Reading a binding site from a nanobody's side

Start with D38, the only charged residue in the patch of target we are concerned with. What surrounds a lone negative charge like this? The target is an IreB family regulatory phosphoprotein from Oscillospiraceae. Near D38 lie T40 and Y41; elsewhere in the patch are a loop, G23, Y24 and N25, and a helical stretch with I27, G28, V31 and G32. So the patch offers one charge, some polar groups, an aromatic ring or two and some greasy surface. What should a binder bring to it?

The target's sequence: MRIMENENRANLLRVHEALQEKGYNPIGQIVGYLLTEDPTYITNHLGARKLIRKIDRYHLLEDIVACYFNGHEK

Our binder is a nanobody, which meets its target mainly through three loops, CDR1, CDR2 and CDR3. Residues are numbered sequentially along each chain.

The starting binder: QVQLVESGGGLVQAGGSLRLSCAVSGRTSGISRLGWFRQAPGKEREFVATISWIDGSTLYADSVKGRFTISRDTAKNMVFLQMNSLKIEDTALYYCAVLGPFSKLPLSSVGAYAYWGQGTQVTVSS

Predicted structure:
């Protein structure tokens, strides 16, 4: 486990919370951002837009893809 | 394409209850969330409630919180709206809707939803 994975997770949890508080679908908004790099998918609430820009998208996507294959082993 | 058919509307006295159903058919893979909206005469379509198809999490409009319950049955491809303690102000045409992909809009926004049913009328009399 990389230290950046823990920081990415913490930042994403805060982004998720902010989106949920503002009445968005958090998973859908985060996916929209990851696919497009368009920060307007992420609310400004609680500084979430600034937080999502700190996330290393490549390593996050790498972790997600790896997690999918690990879950598929079962 | 997804097809949505609402049912269960009708005439009911204030204080009464109704249960609306939404049958979901067609291309149902990829559905993530469904919601109920309503439109009273002379007003814009407004959010009522939404439920995640995946984990069952819900969001309600303040005006219906505590009185209405949204639920789902994924095995039967159905979404329901249990409406209790009905008020005259609840009179409206009620629509079932499916959340569109990659929307930037909040869950309460009409524009977030891509597929809509024809609606079922609920009329609350005093």

Every structure and every verdict here comes from computation; nobody has measured any binding. The starting binder has no confidently predicted placement on the target, so its contacts cannot be read reliably. It is our first parent sequence, and each design is compared with the parent sequence of its moment.

1. Which direction does predicted binding move with L59I/L99G, one change in CDR2 and one in CDR3? Downward, so the parent sequence stays. The first change only reshapes a greasy side chain; the second removes one altogether. Losing that bulk at 99 may hurt, since glycine offers nothing to bury and loosens the loop. But the two changes arrive together, and with no dependable placement before or after, neither can be blamed.

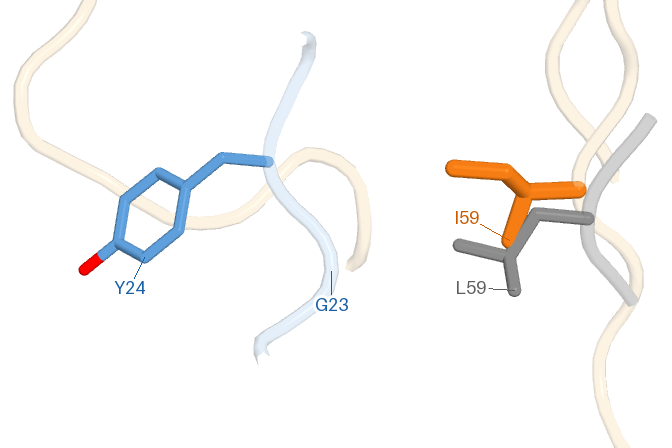
Close-up of L59I, with the old side chain in gray, the new one in orange and the target's G23 and Y24 in blue. The close-ups each come from a single predicted structure, whose polar contacts are dashed; only those that persist from model to model count as bonds in the text.

2. Would L105P, in CDR3, be a step backward for this binder? Yes, predicted binding worsens, and leucine stays. What does proline do that leucine does not? It restricts the backbone and gives up a backbone hydrogen-bond donor. A loop forced into a less suitable shape is a reasonable inference, though no reliable contacts are available to test it.

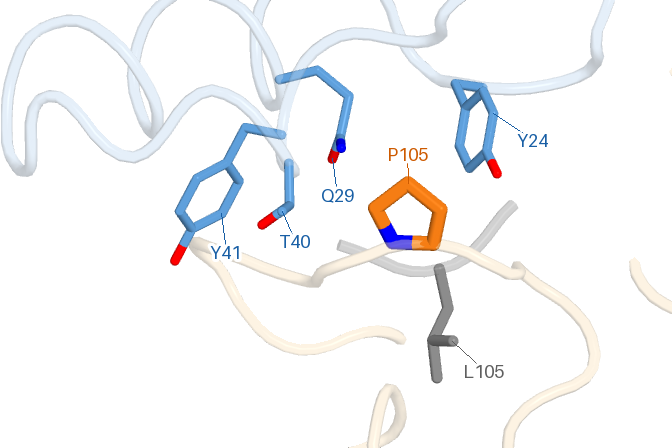
Close-up of L105P, with the target's Y24, Q29, T40 and Y41.

3. With respect to the target, does the F102Y variant, changed in CDR3, bind more tightly than the parent sequence? No, predicted binding is essentially unchanged, and phenylalanine is kept. Tyrosine retains the aromatic ring and adds a hydroxyl. The likeness of the two side chains may be why so little happens; the uncertain placement cannot tell us whether the hydroxyl finds a partner.

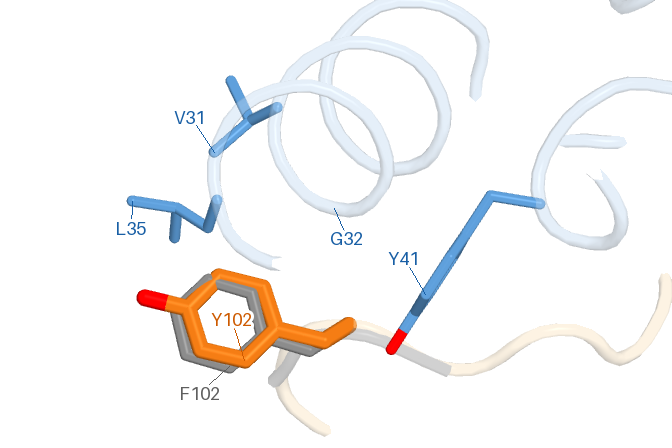
Close-up of F102Y, with the target's V31, G32, L35 and Y41.

4. Rank K104R against the parent sequence: which is predicted to bind the target more strongly? The parent sequence does, so lysine stays in CDR3. Isn't arginine also positively charged? It is, which suggests that charge alone does not satisfy this position. Arginine's head group is bulkier and flatter, and may fit less well. The contacts are too uncertain to confirm that.

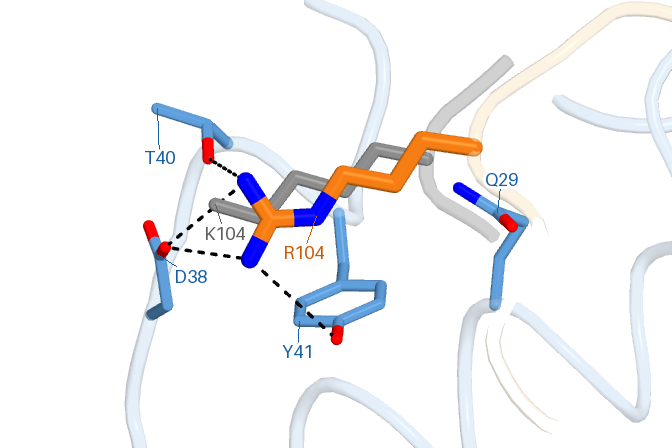
Close-up of K104R, with the target's Q29, D38, T40 and Y41.

5. Suppose a colleague asks whether F102E/S108N, two changes in CDR3, makes a better binder than the parent sequence. No, it is predicted to be a poorer one, and neither change is carried forward. At 102 a greasy ring gives way to a negative charge, which is costly to bury, so that change is a plausible culprit. Serine to asparagine at 108 is a polar swap with added bulk. Tested as a pair, they cannot be separated, and no trustworthy contact helps us choose.

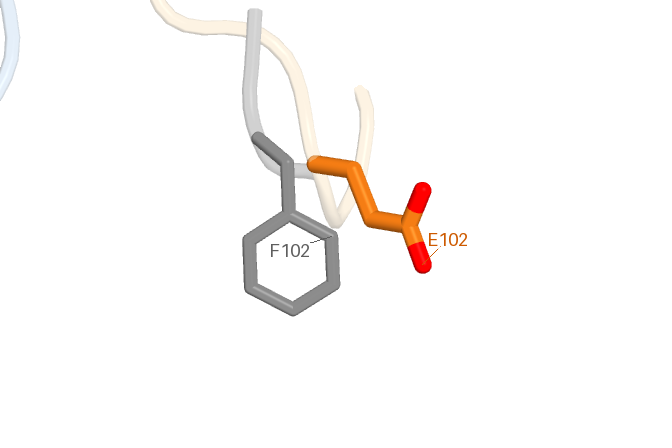
Close-up of F102E, with the old binder laid onto the new pose and no target residue close enough to be drawn.

6. Which direction does predicted binding move with K104P? Downward again, and K104 remains. Here the positive charge goes entirely, along with the long, flexible side chain, and proline stiffens the loop as well. Any of these losses could contribute. Without a settled placement, we cannot say which matters most.

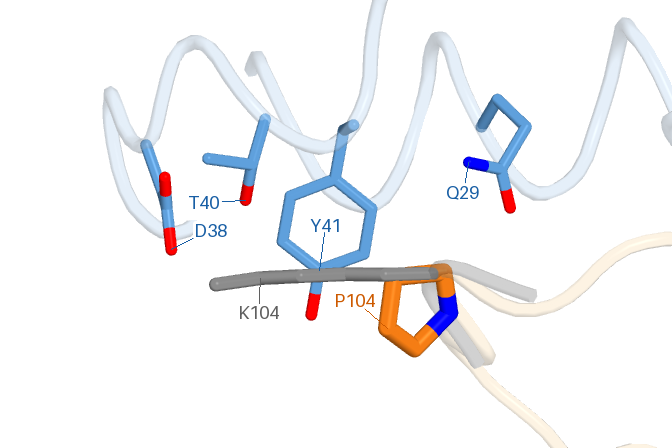
Close-up of K104P, with the target's Q29, D38, T40 and Y41.

7. Would L99Q/F102V, both in CDR3, be a step backward? No, more like standing still: the prediction is about level, and the parent sequence is retained. One greasy side chain becomes polar, and an aromatic ring becomes a small branched aliphatic. Does each change do nothing, or does one offset the other? The pair cannot say, and its contacts are not resolved.

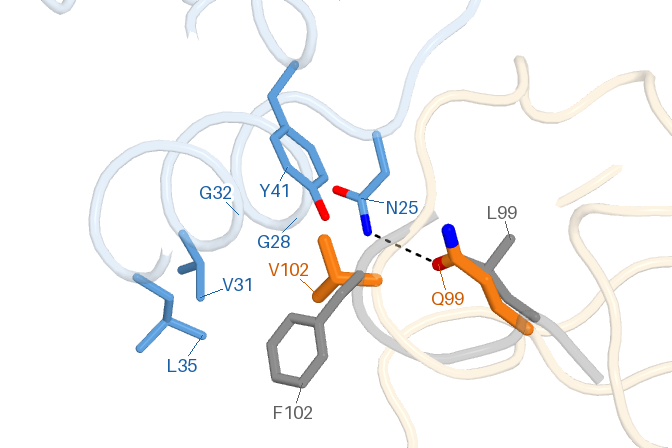
Close-up of L99Q and F102V, with the target's N25, G28, V31, G32, L35 and Y41.

8. Does K104R/P106E, again in CDR3, bind the target more tightly than the parent sequence? No; binding is predicted to be weaker, and both original residues stay. K104R has already fared worse by itself, so it may account for some of the loss here. P106E also swaps a rigid, uncharged residue for a flexible, negative one, but its own share is unknown, and no firm contacts settle the matter.

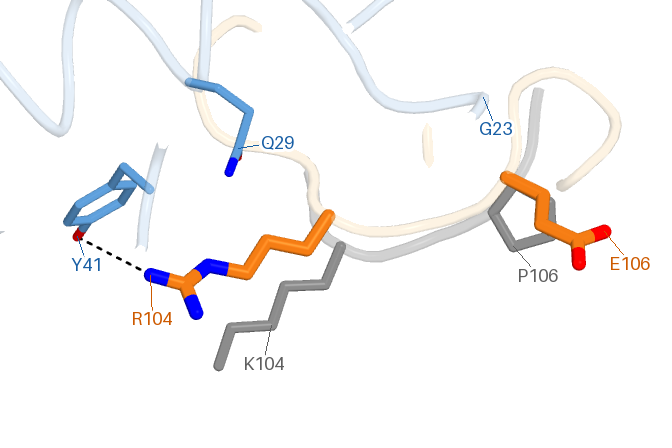
Close-up of K104R and P106E, with the old binder laid onto the new pose and the target's G23, Q29 and Y41.

9. Rank L105A against the parent sequence: which is the stronger predicted binder? Neither; they look equivalent, and leucine is kept. Alanine cuts the side chain down to a stub, yet the prediction hardly notices. Perhaps, then, the bulk at 105 matters little, and proline's trouble there lies more in the backbone. That is inference, not something the contacts show.

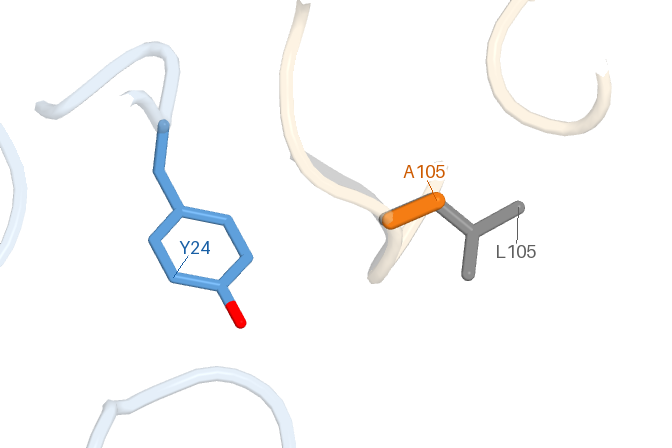
Close-up of L105A, with the target's Y24.

10. Now take P106V: is it a better binder than the parent sequence? No, it is predicted to be a poorer one, so proline stays in CDR3. Valine is also greasy and uncharged, so what is lost? Chiefly proline's rigidity, which may help hold the loop in shape. The placement is too unsure to check.

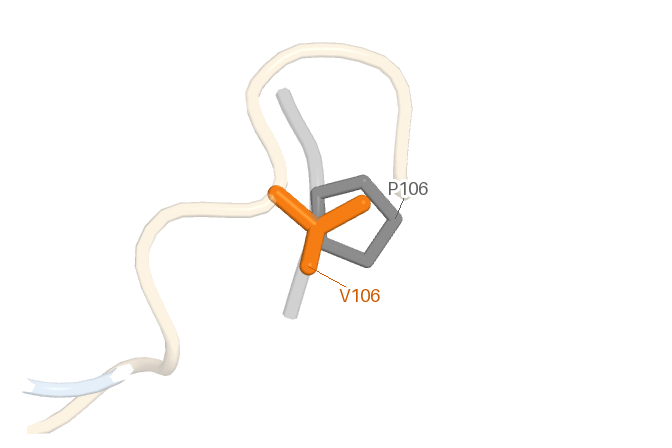
Close-up of P106V, with the old binder laid onto the new pose and no target residue close enough to be drawn.

11. Which direction does predicted binding move with L105V? Nowhere; it stays flat, and the parent sequence is unchanged. Valine is smaller than leucine but still greasy. Together with alanine's result, this suggests that 105 tolerates a smaller side chain, though we still have no reliable contacts there.

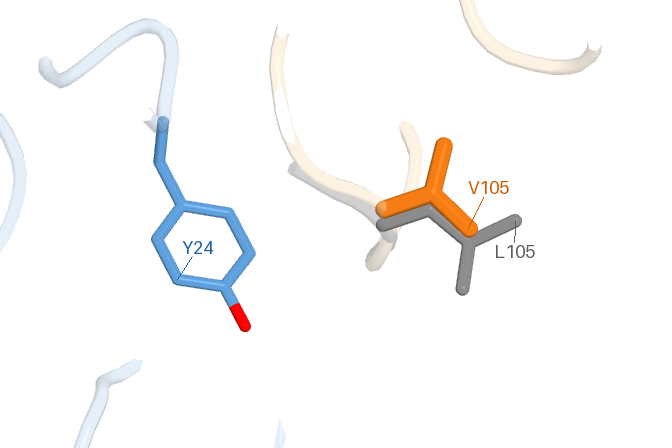
Close-up of L105V, with the target's Y24.

12. Would G30I/R33W, two changes in CDR1, be a step backward? No, a very large step forward in the prediction, and this design becomes the parent sequence. The placement is now confident enough to read. W33 packs against the target's N25 and hydrogen-bonds to it, while I30 has no steady contact. A broad aromatic side chain in place of a charged, flexible one plausibly gives the loop a firmer hold. Still, the changes come together, so I30 may help in a way the contacts do not show.

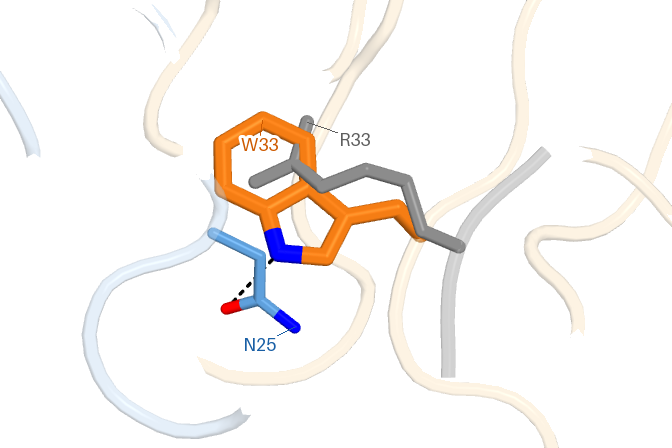
Close-up of R33W, with the target's N25.

13. Does S57G/L107I, one change in CDR2 and one in CDR3, bind more tightly than the new parent sequence? No; predicted binding is weaker, and both changes are dropped. S57 has only a marginal contact with the target's Q20, and G57 has none that lasts. L107 packs on G23, Y24 and N25; I107 keeps Y24 and N25 but loses the packing on G23. The backbone hydrogen bond between 107 and G23 survives, and F102's backbone even gains one to Y41. The reshaped side chain at 107 may fit less well, but the pair leaves the blame shared.

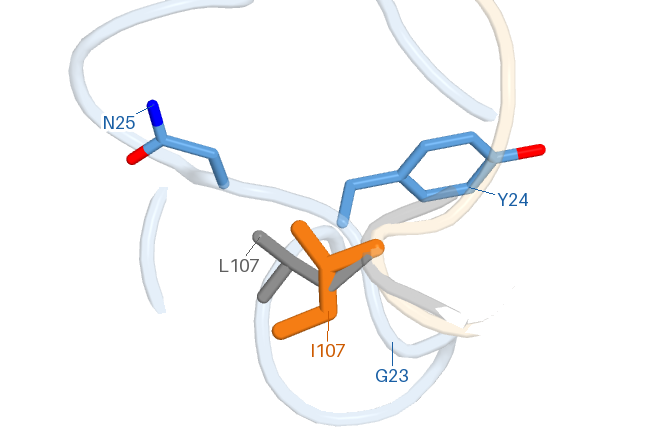
Close-up of L107I, with the target's G23, Y24 and N25.

14. Rank S32G/L59G, in CDR1 and CDR2, against the parent sequence: which is predicted to bind more strongly? The parent sequence, which therefore stays. Before the changes, S32 lightly meets the target's N25 and L59 lightly meets G23; afterwards both contacts are gone. Glycine has no side chain to offer and adds flexibility, so even slight contacts may be worth keeping. Which loss weighs more remains open.

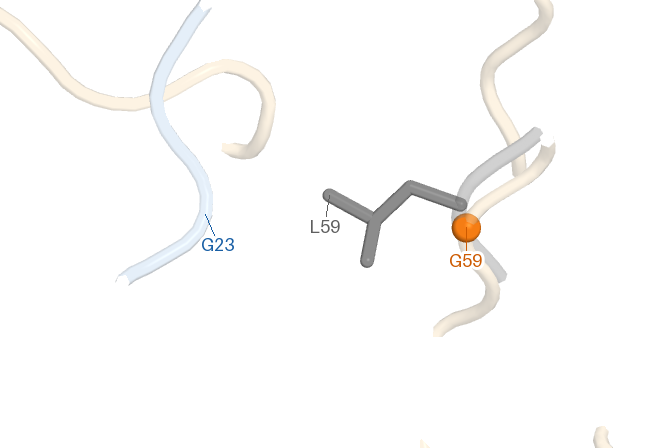
Close-up of L59G, with the target's G23.

15. Picture F102I on the bench beside the parent sequence: is it the better binder? Yes, by prediction it is, and isoleucine is carried forward. F102 packs on the target's G28, G32, L35 and Y41; I102 packs on G28 and V31. That is a shorter list, so the number of neighbors does not explain the gain. A compact aliphatic side chain against V31 may simply fit better than a ring.

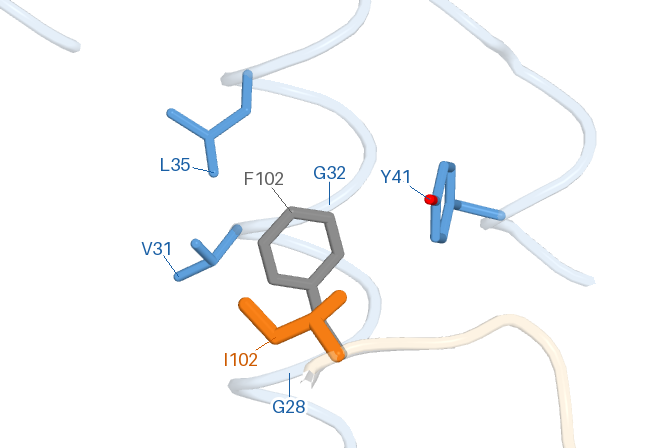
Close-up of F102I, with the target's G28, V31, G32, L35 and Y41.

16. Which direction does predicted binding move with L99E, in CDR3? Upward, and the change is kept. L99 packs on the target's N25; E99 still packs there and adds a hydrogen bond. A polar side chain suits a polar neighbor, which leucine cannot answer in kind. Nearby in CDR1, I31 also gains a backbone hydrogen bond to N25 and packing on I27, so the benefit may be partly indirect.

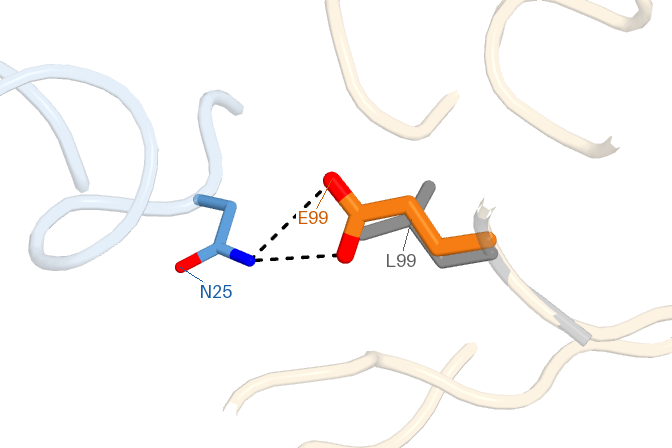
Close-up of L99E, with the target's N25.

This last design is the overall best, predicted to bind far better than the starting binder, and its modelled interface is confident. It carries G30I, R33W, F102I and L99E.

The final binder: QVQLVESGGGLVQAGGSLRLSCAVSGRTSIISWLGWFRQAPGKEREFVATISWIDGSTLYADSVKGRFTISRDTAKNMVFLQMNSLKIEDTALYYCAVEGPISKLPLSSVGAYAYWGQGTQVTVSS

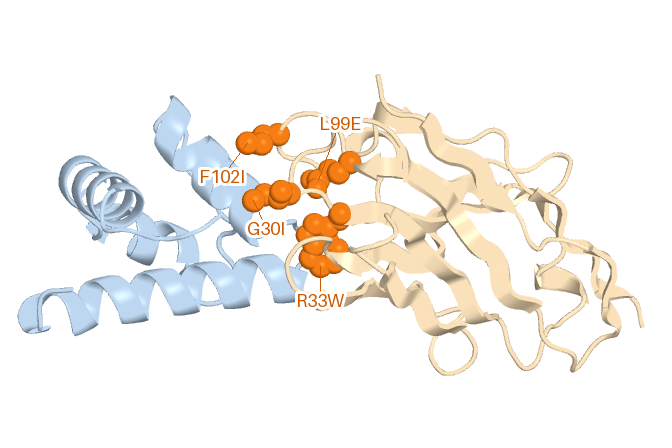
The whole final complex, with the target in pale blue, the binder in pale orange and the side chains that differ from the start as orange spheres.

So what does this target want from a binder? The predictions favor gathering around N25: a broad aromatic at 33, a polar, hydrogen-bonding side chain at 99, and I31 alongside. At 102 they favor a compact aliphatic against G28 and V31; tyrosine brings no gain there, and glutamate fares worse, though only in a pair. For D38, keep lysine at 104: in the final model it forms a salt bridge with D38, hydrogen-bonds to T40 and packs on Y41, and neither arginine nor proline replaces it well. Keep proline at 106, where it packs on Y24, and avoid proline at 105, where smaller greasy residues are tolerated. Leucine at 107 covers G23, Y24 and N25, while S57 hydrogen-bonds to Q20 and L59 packs on G23. Keeping these three is the cautious choice, since their replacements fare worse only in pairs.